# A minibinder against a Telluribacter DUF3471 protein

The target was a DUF3471 domain-containing protein from Telluribacter.

Target sequence: MKTSTLILSLLVSCSAPALVTAGTLPATTITATQSVADLQDYVGTYKIADLPFDKIVVTTQNGKLHYVAGEYEGDFTEVSGKADTYSANNGEATVTFVRNTEGKVAKLRLQIPDGIFEATKDVAATASLSDYVGKYKMEGLDFELLTLTLKDGQIHFHSDTVQGVFTPVAGKADTFDAEGQAMVKFERNDQGKVSKIVVDTQGKTFYGTPIAQ

Starting minibinder: MSLDPEEIARMSRPEFLRALFRMMKEYAEEVEPYLPSMTPEEREAYRANFRAMYRDGRELRRRLKELRRQ

A model of the two together, with the target as the first chain:
């Protein structure tokens, strides 16, 4: 008789689809499944010690939170009835995102079978990449809409006519190479938010501005 | 860390986990230069081995502690 059968029976009790508030506010929609904009609260790179990887990179993919931690990768699953809390690695890990006094996610707590570990959000690295994500209205190019997404730690761009990835330019903040065909620089307003994209290509300069999401 | 069964059985759980995680991290560091040249099949085998180190290391310690009690 194998002990693995007993382990499977213990996993069944962890969902919690029967939520008392489903009739008024679907708990999974507001508390656990939040919009992509709400999921952006968690996006970023978290530094961690005492594990076989140094960081946990959290992104959004297909409307879900996604993690990369060394050679572990997958989608987070919501934990019903618990704010800021997700399951990972086929239920073997629980992640709770911890907000600071300003309500911003500043840490995560990782619980695995062998312990609890804390990771601190690297605001500089997180702000640098996630700051560029969104849609831009371009002027003067053969396309009017440029969409930037973050996947696997890289900025992906696409429009009606072009697509590719931005590669950071060493030593230059907010500056990227676009597939060897353009130099791209972002400008920020007084609040540090991206306010303009500048594209230098073939000796010409073109501009774009963020579109509200 | 050595993989000596008697040492593993003597270690406290925290000591063992630190050693196991160090071994896993060292494995990842040794493989890192070769990642760009791996086929998809080789990369998946590497990933499976990395994840298996945690699972198998914990099981090995559990088995060794059981044998030491006999």
């Amino acid at each position: 008789m194998k002990t693995s059968t007993l382990i499977l029976s213990l996993l069944v009790s962890c969902s919690a689809p029967a939520l008392v508030t489903a009739g008024t506010l679907p708990a999974t929609t507001i508390t656990a499944t939040q919009s992509v904009a709400d999921l952006q609260d968690y996006v970023g790179t978290y530094k961690i010690a005492d594990l076989p990887f140094d960081k946990i990179v959290v992104t959004t993919q297909n409307g879900k939170l996604h993690y990369v931690a060394g050679e572990y990768e997958g989608d987070f699953t919501e934990v019903s009835g618990k704010a800021d809390t997700y399951s990972a690695n086929n239920g073997e890990a629980t992640v709770t995102f911890v907000r600071n006094t300003e309500g911003k996610v500043a840490k995560l707590r990782l619980q695995i079978p062998d312990g609890i570990f804390e990771a601190t959000k690297d605001v500089a690295a997180t702000a640098s990449l996630s700051d560029y994500v969104g849609k831009y209205k371009m002027e003067g190019l053969d396309f009017e809409l440029l969409t930037l997404t973050l996947k696997d730690g890289q900025i992906h761009f696409h429009s009606d006519t072009v697509q590719g990835v931005f590669t950071p330019v060493a030593g230059k903040a907010d500056t990227f190479d676009a597939e060897g065909q353009a130099m791209v620089k972002f400008e920020r307003n007084d609040q540090g938010k991206v306010s303009k994209i500048v594209v230098d290509t073939q000796g010409k300069t073109f501009y774009g501005t963020p579109i509200a999401q | 860390m050595s993989l000596d069964p008697e040492e593993i059985a003597r270690m406290s759980r925290p000591e063992f986990l630190r050693a196991l995680f160090r071994m896993m991290k060292e494995y990842a560091e040794e493989v890192e230069p070769y990642l760009p040249s791996m086929t998809p099949e080789e990369r998946e085998a590497y990933r499976a081995n990395f994840r298996a180190m945690y699972r198998d290391g914990r099981e090995l310690r559990r088995r060794l502690k059981e044998l030491r009690r006999q």

All structures and outcomes here were predicted by a model, and none was tested experimentally.

## Helix 2 and the target's D50 loop

The first variant was F21→S/Y27→L. The binder's F21 lay against the target's L51 and P52, while Y27 had no lasting contact. The variant scored above the start and became the working design, the basis for further swaps. S21 kept both neighbours and added a hydrogen bond to the backbone of the target's D50. The binder shifted, bringing its R18 against D50 and its Y54 against P52, though R13 and R43 lost their salt bridges to the target's D114 and E71. A small polar side chain may have let the helix settle closer, but L27, still without contacts, could also have contributed.

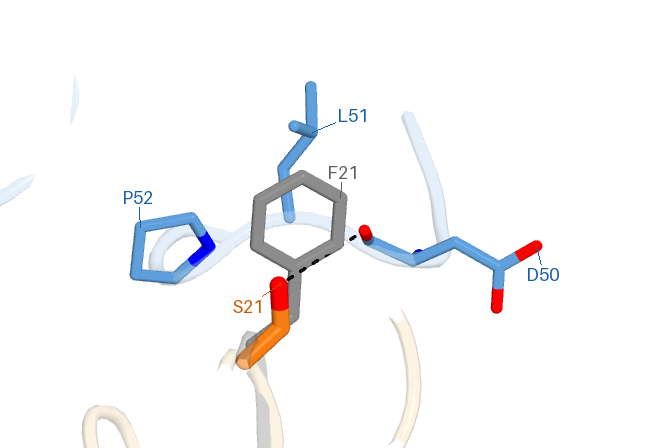
F21→S beside the target's D50, L51 and P52, with the old binder overlaid on the new pose (old side chain gray, new orange, target residues blue). Here and below, any dashes link polar atoms that lie close in one sampled model; the text counts only contacts that most of the models share.

## Helix 3, helix 2 and the target's acidic side chains

R43→E/Y46→P replaced an arginine that now paired with the target's D177 and a tyrosine resting on its E71. By the model, this variant was far less likely to bind, and it could not be placed reliably. Glutamate would repel an acidic partner and proline disrupts helices, so either swap could have been responsible.

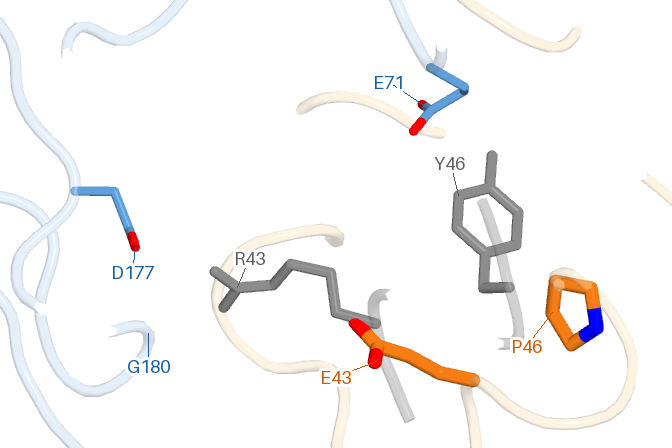
R43→E/Y46→P overlaid on the earlier pose, with the target's E71, D177 and G180.

In R18→D/Y46→S, the outgoing residues touched the target's D50 and E71, respectively. The result was a much poorer predicted binder with no dependable placement. Aspartate probably repelled D50, and serine offered little of the tyrosine's surface to E71.

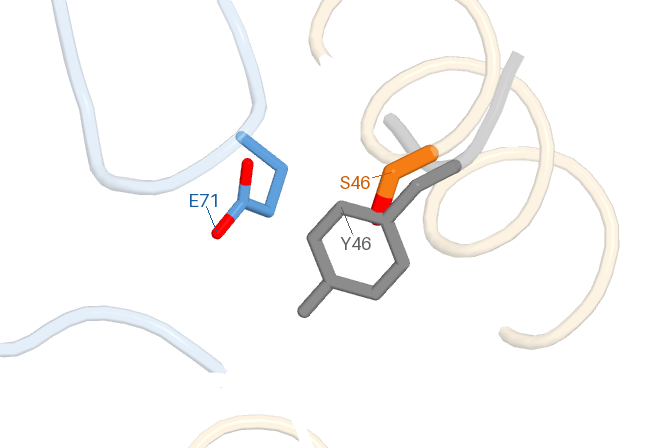
Y46→S overlaid on the earlier pose, beside the target's E71.

P14→R/R68→A changed two binder residues that had no persistent target contact. It scored above the working design and replaced it. R14 formed a salt bridge with the target's D50, lay against F117 and hydrogen-bonded to the backbone of I116, while A68 stayed uninvolved. As the binder moved, its R18 also paired with D50, and its M23 and M53 met the target's I7 and L11. Arginine's reach and charge offer the likeliest explanation, although the swaps were not tested separately.

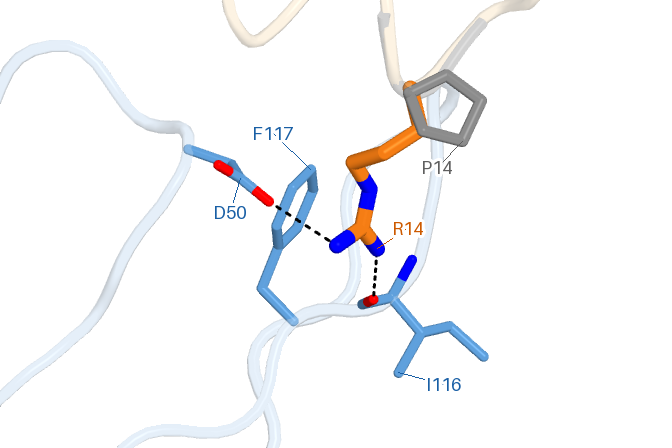
P14→R with the target's D50, I116 and F117, the old binder overlaid on the new pose.

R14→K/S21→G/L27→Y/L60→V altered that arginine, the serine bonded to the target's D50 backbone, and two leucines that only grazed its I7 and L10. The variant scored far below the working design, and its position was uncertain. Lysine keeps the charge but lacks arginine's broad hydrogen-bonding group, and glycine destabilizes helices. Both are plausible costs, but four simultaneous swaps left the cause open.

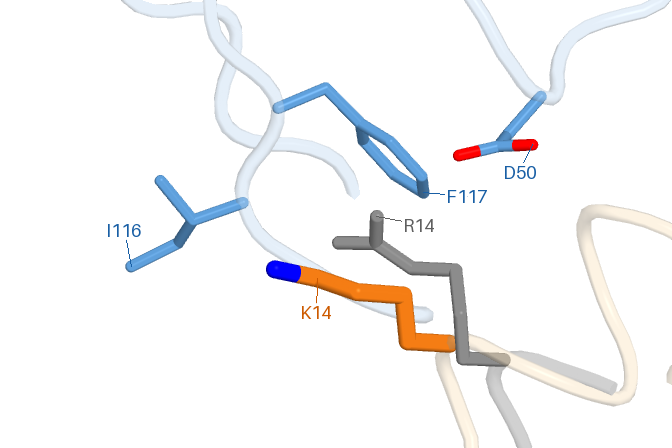
R14→K with the target's D50, I116 and F117.

## The start of helix 3

T39→S/R43→L involved a binder loop residue and an arginine, both at this point without regular target contacts. The model judged this variant much less likely to bind. Neither new residue engaged the target, yet the binder moved and its R14 lost hold of the target's I116 and F117. Local contacts did not explain that movement.

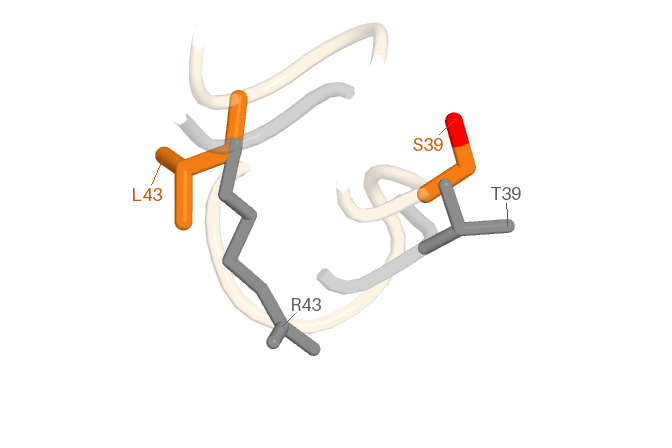
T39→S/R43→L, with no target residue near enough to draw.

## Around the target's P52 and D114

In S12→T/R13→N/Y54→F/G57→V, the binder's R13 had touched the target's D114 and Y54 its P52, while S12 and G57 had no lasting partners. This was a better predicted binder, and it became the working design. N13 added a hydrogen bond to the D114 backbone, F54 stayed on P52, and T12 and V57 remained uninvolved. With a shift in position, the binder's S21 and K25 bonded to the backbone of the target's L51, K25 met F53, and M23 left I7. The added backbone bonds may explain the gain, but no single swap could be credited.

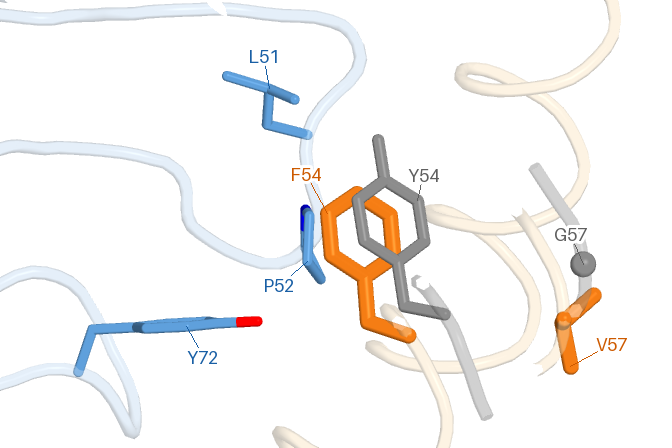
Y54→F/G57→V with the target's L51, P52 and Y72.

## The binder's periphery

I8→M/K65→Q changed residues in helices 1 and 3 that made no sustained contact with the target. The variant scored about level with the working design and was not kept. The new residues found no partners either, which probably explains the tolerance.

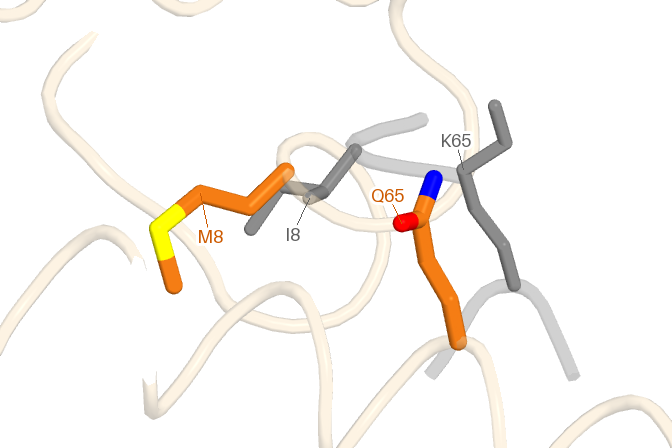
I8→M/K65→Q, with no target residue near enough to draw.

## The target's E71–E73 stretch and its surroundings

N13→H/R47→Y/R51→L/R58→N replaced four interface residues. N13 bonded to the target's D114 backbone, R47 paired with E71 and E73, R51 bonded to the E71 backbone and touched Y72, and R58 paired with D114. The variant was a far poorer predicted binder, and the model found no convincing arrangement. Removing three positive charges that faced an acidic surface was the likely reason.

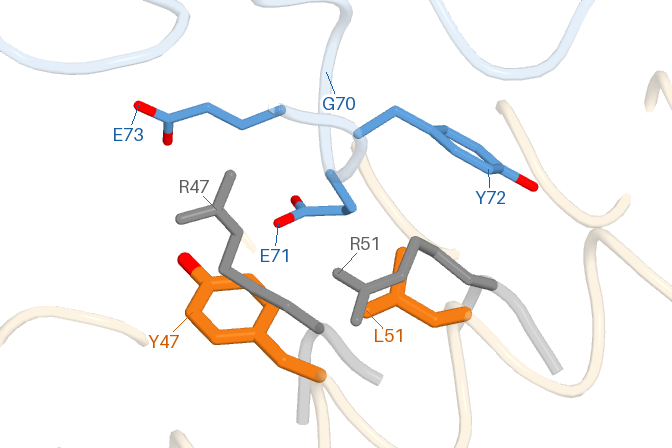
R47→Y/R51→L overlaid on the earlier pose, with the target's G70, E71, Y72 and E73.

R51→L/R55→M took out the same arginine at the target's E71 and Y72, along with one that had no regular partner. It fell far below the working design in score, with no reliable placement. Suspicion rests mainly on position 51, since a leucine side chain cannot donate a hydrogen bond, although losing R55's charge may also have mattered.

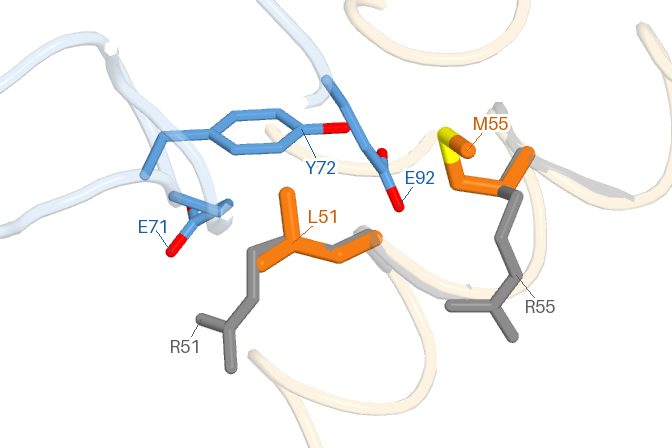
R51→L/R55→M overlaid on the earlier pose, with the target's E71, Y72 and E92.

T39→S/K65→Q combined two previously tried swaps, both at binder positions lacking target contacts. By the model, the variant was about as likely to bind as the working design, which was retained. The binder shifted, but neither new residue engaged. This suggested that R43→L had caused the earlier drop with T39→S, though the background design had since changed.

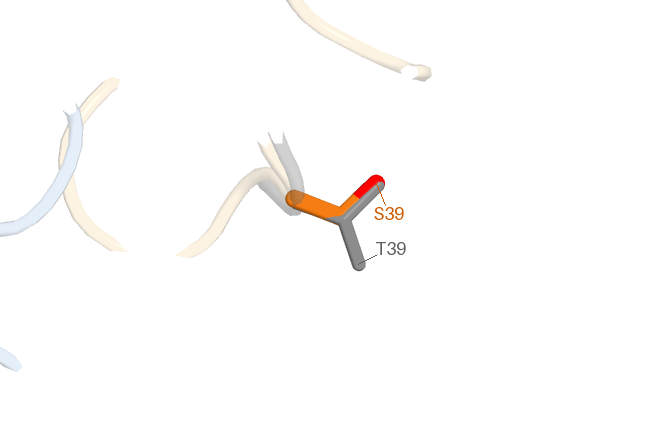
T39→S, with the old binder overlaid on the new pose and no target residue near enough to draw.

E32→D/R47→H/R51→M/R55→N changed both arginines at the target's E71, plus the unengaged E32 and R55. It scored below the working design. The binder adopted a different pose, with D32 pairing with the target's K82, H47 meeting V98 and R109, and M51 lying against R109, I116 and E118. Without the arginines, helix 3 apparently lost its attraction to the acidic stretch, and the new contacts did not compensate.

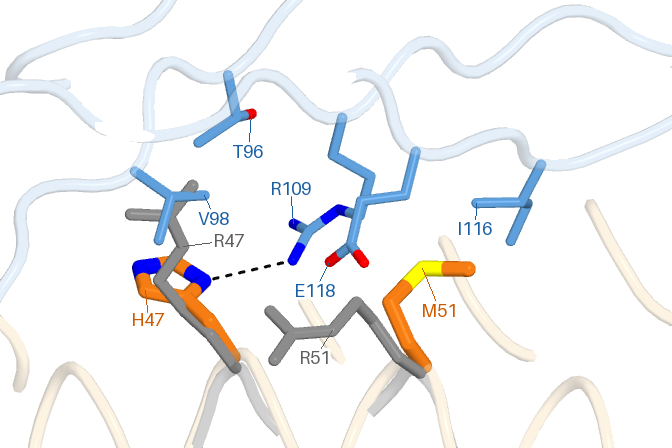
R47→H/R51→M with the target's T96, V98, R109, I116 and E118, the old binder overlaid on the new pose.

## The target's D114 and the interface margins

Of the residues changed in D4→T/N13→P/R43→L/M53→I, only N13 then held the target, at D114. This variant was much less likely to bind, by the model, and its placement was unresolved. Proline could not supply asparagine's hydrogen bond and may have distorted helix 2, but the already suspect R43→L was also present.

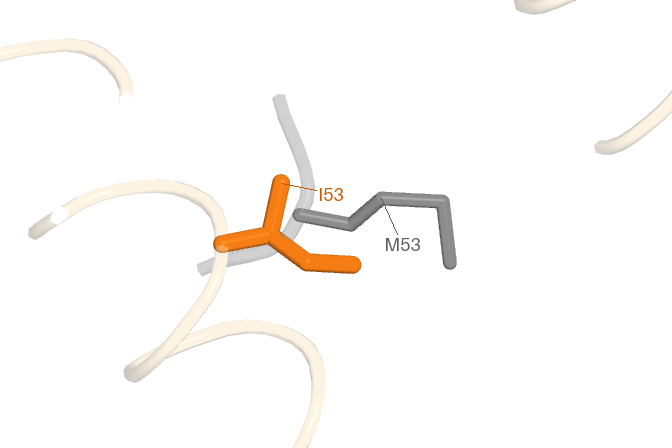
M53→I overlaid on the earlier pose, with no target residue near enough to draw.

R18→H/F50→M/R58→K/R62→F changed the arginine paired with the target's D50, the phenylalanine against P52 and E71, and two arginines paired with D114. A far poorer predicted binder resulted. K58 preserved its salt bridge, but H18 only hydrogen-bonded to D50, M50 lost P52, and F62 had no partner. The binder shifted, parting its N13 from the target's D114 and its K25 from D54. Several losses probably added up.

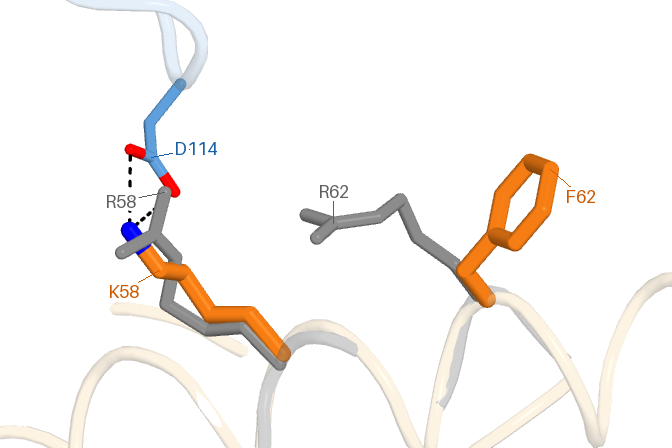
R58→K/R62→F with the target's D114, the old binder overlaid on the new pose.

E29→A/E44→R replaced two binder glutamates without lasting target contacts. The score was essentially unchanged, and the working design stayed. The binder moved, but neither new residue found a partner, suggesting that extra positive charge did little without an acid to pair with.

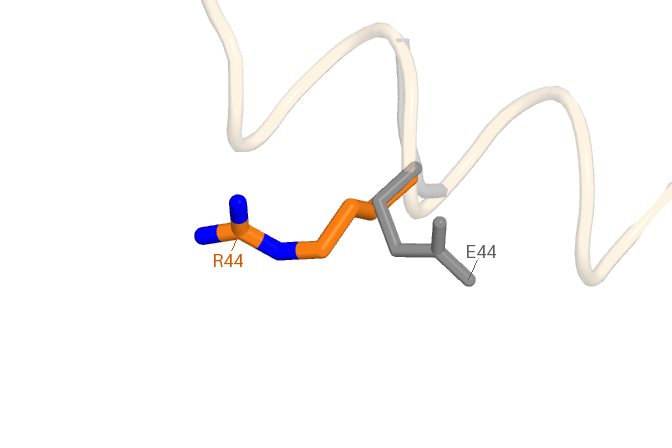
E44→R, with the old binder overlaid on the new pose and no target residue near enough to draw.

## What the target favored

The best design carried F21→S/Y27→L, P14→R/R68→A and S12→T/R13→N/Y54→F/G57→V. It was a far better predicted binder than the start, with a confidently modelled interface.

Final sequence: MSLDPEEIARMTNREFLRALSRMMKELAEEVEPYLPSMTPEEREAYRANFRAMFRDVRELRRRLKELARQ

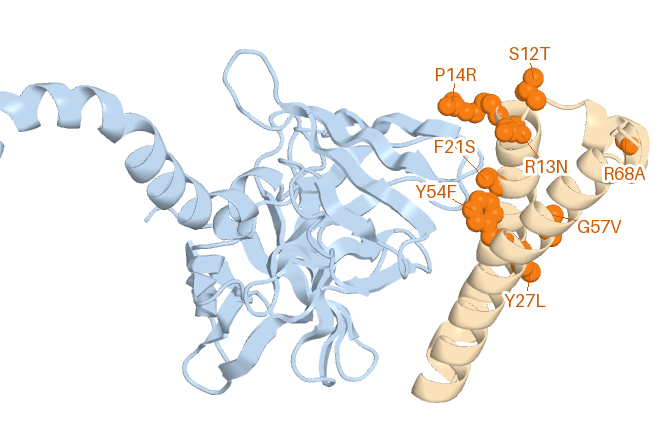
The final complex, with the target pale blue, the binder pale orange and side chains changed from the start as orange spheres.

The predictions favored positive side chains at the target's acids: the binder's R14 and R18 at D50, K25 at D54, R47 at E71 and E73, and R58 and R62 at D114. They favored nonpolar residues between these anchors, with the binder's M24, F50 and F54 around the target's P52, and L17 against F117. The target's exposed backbone took hydrogen bonds from the binder's N13, R14, S21, K25 and R51, with compact polar residues suiting positions 13 and 21.

Because swaps came in groups, these individual preferences remain inferences. The predictions argued against removing the interface arginines, placing acids opposite acids, introducing proline into the binding helices, or putting leucine at binder position 43, even though R43 had no lasting contact in the final design.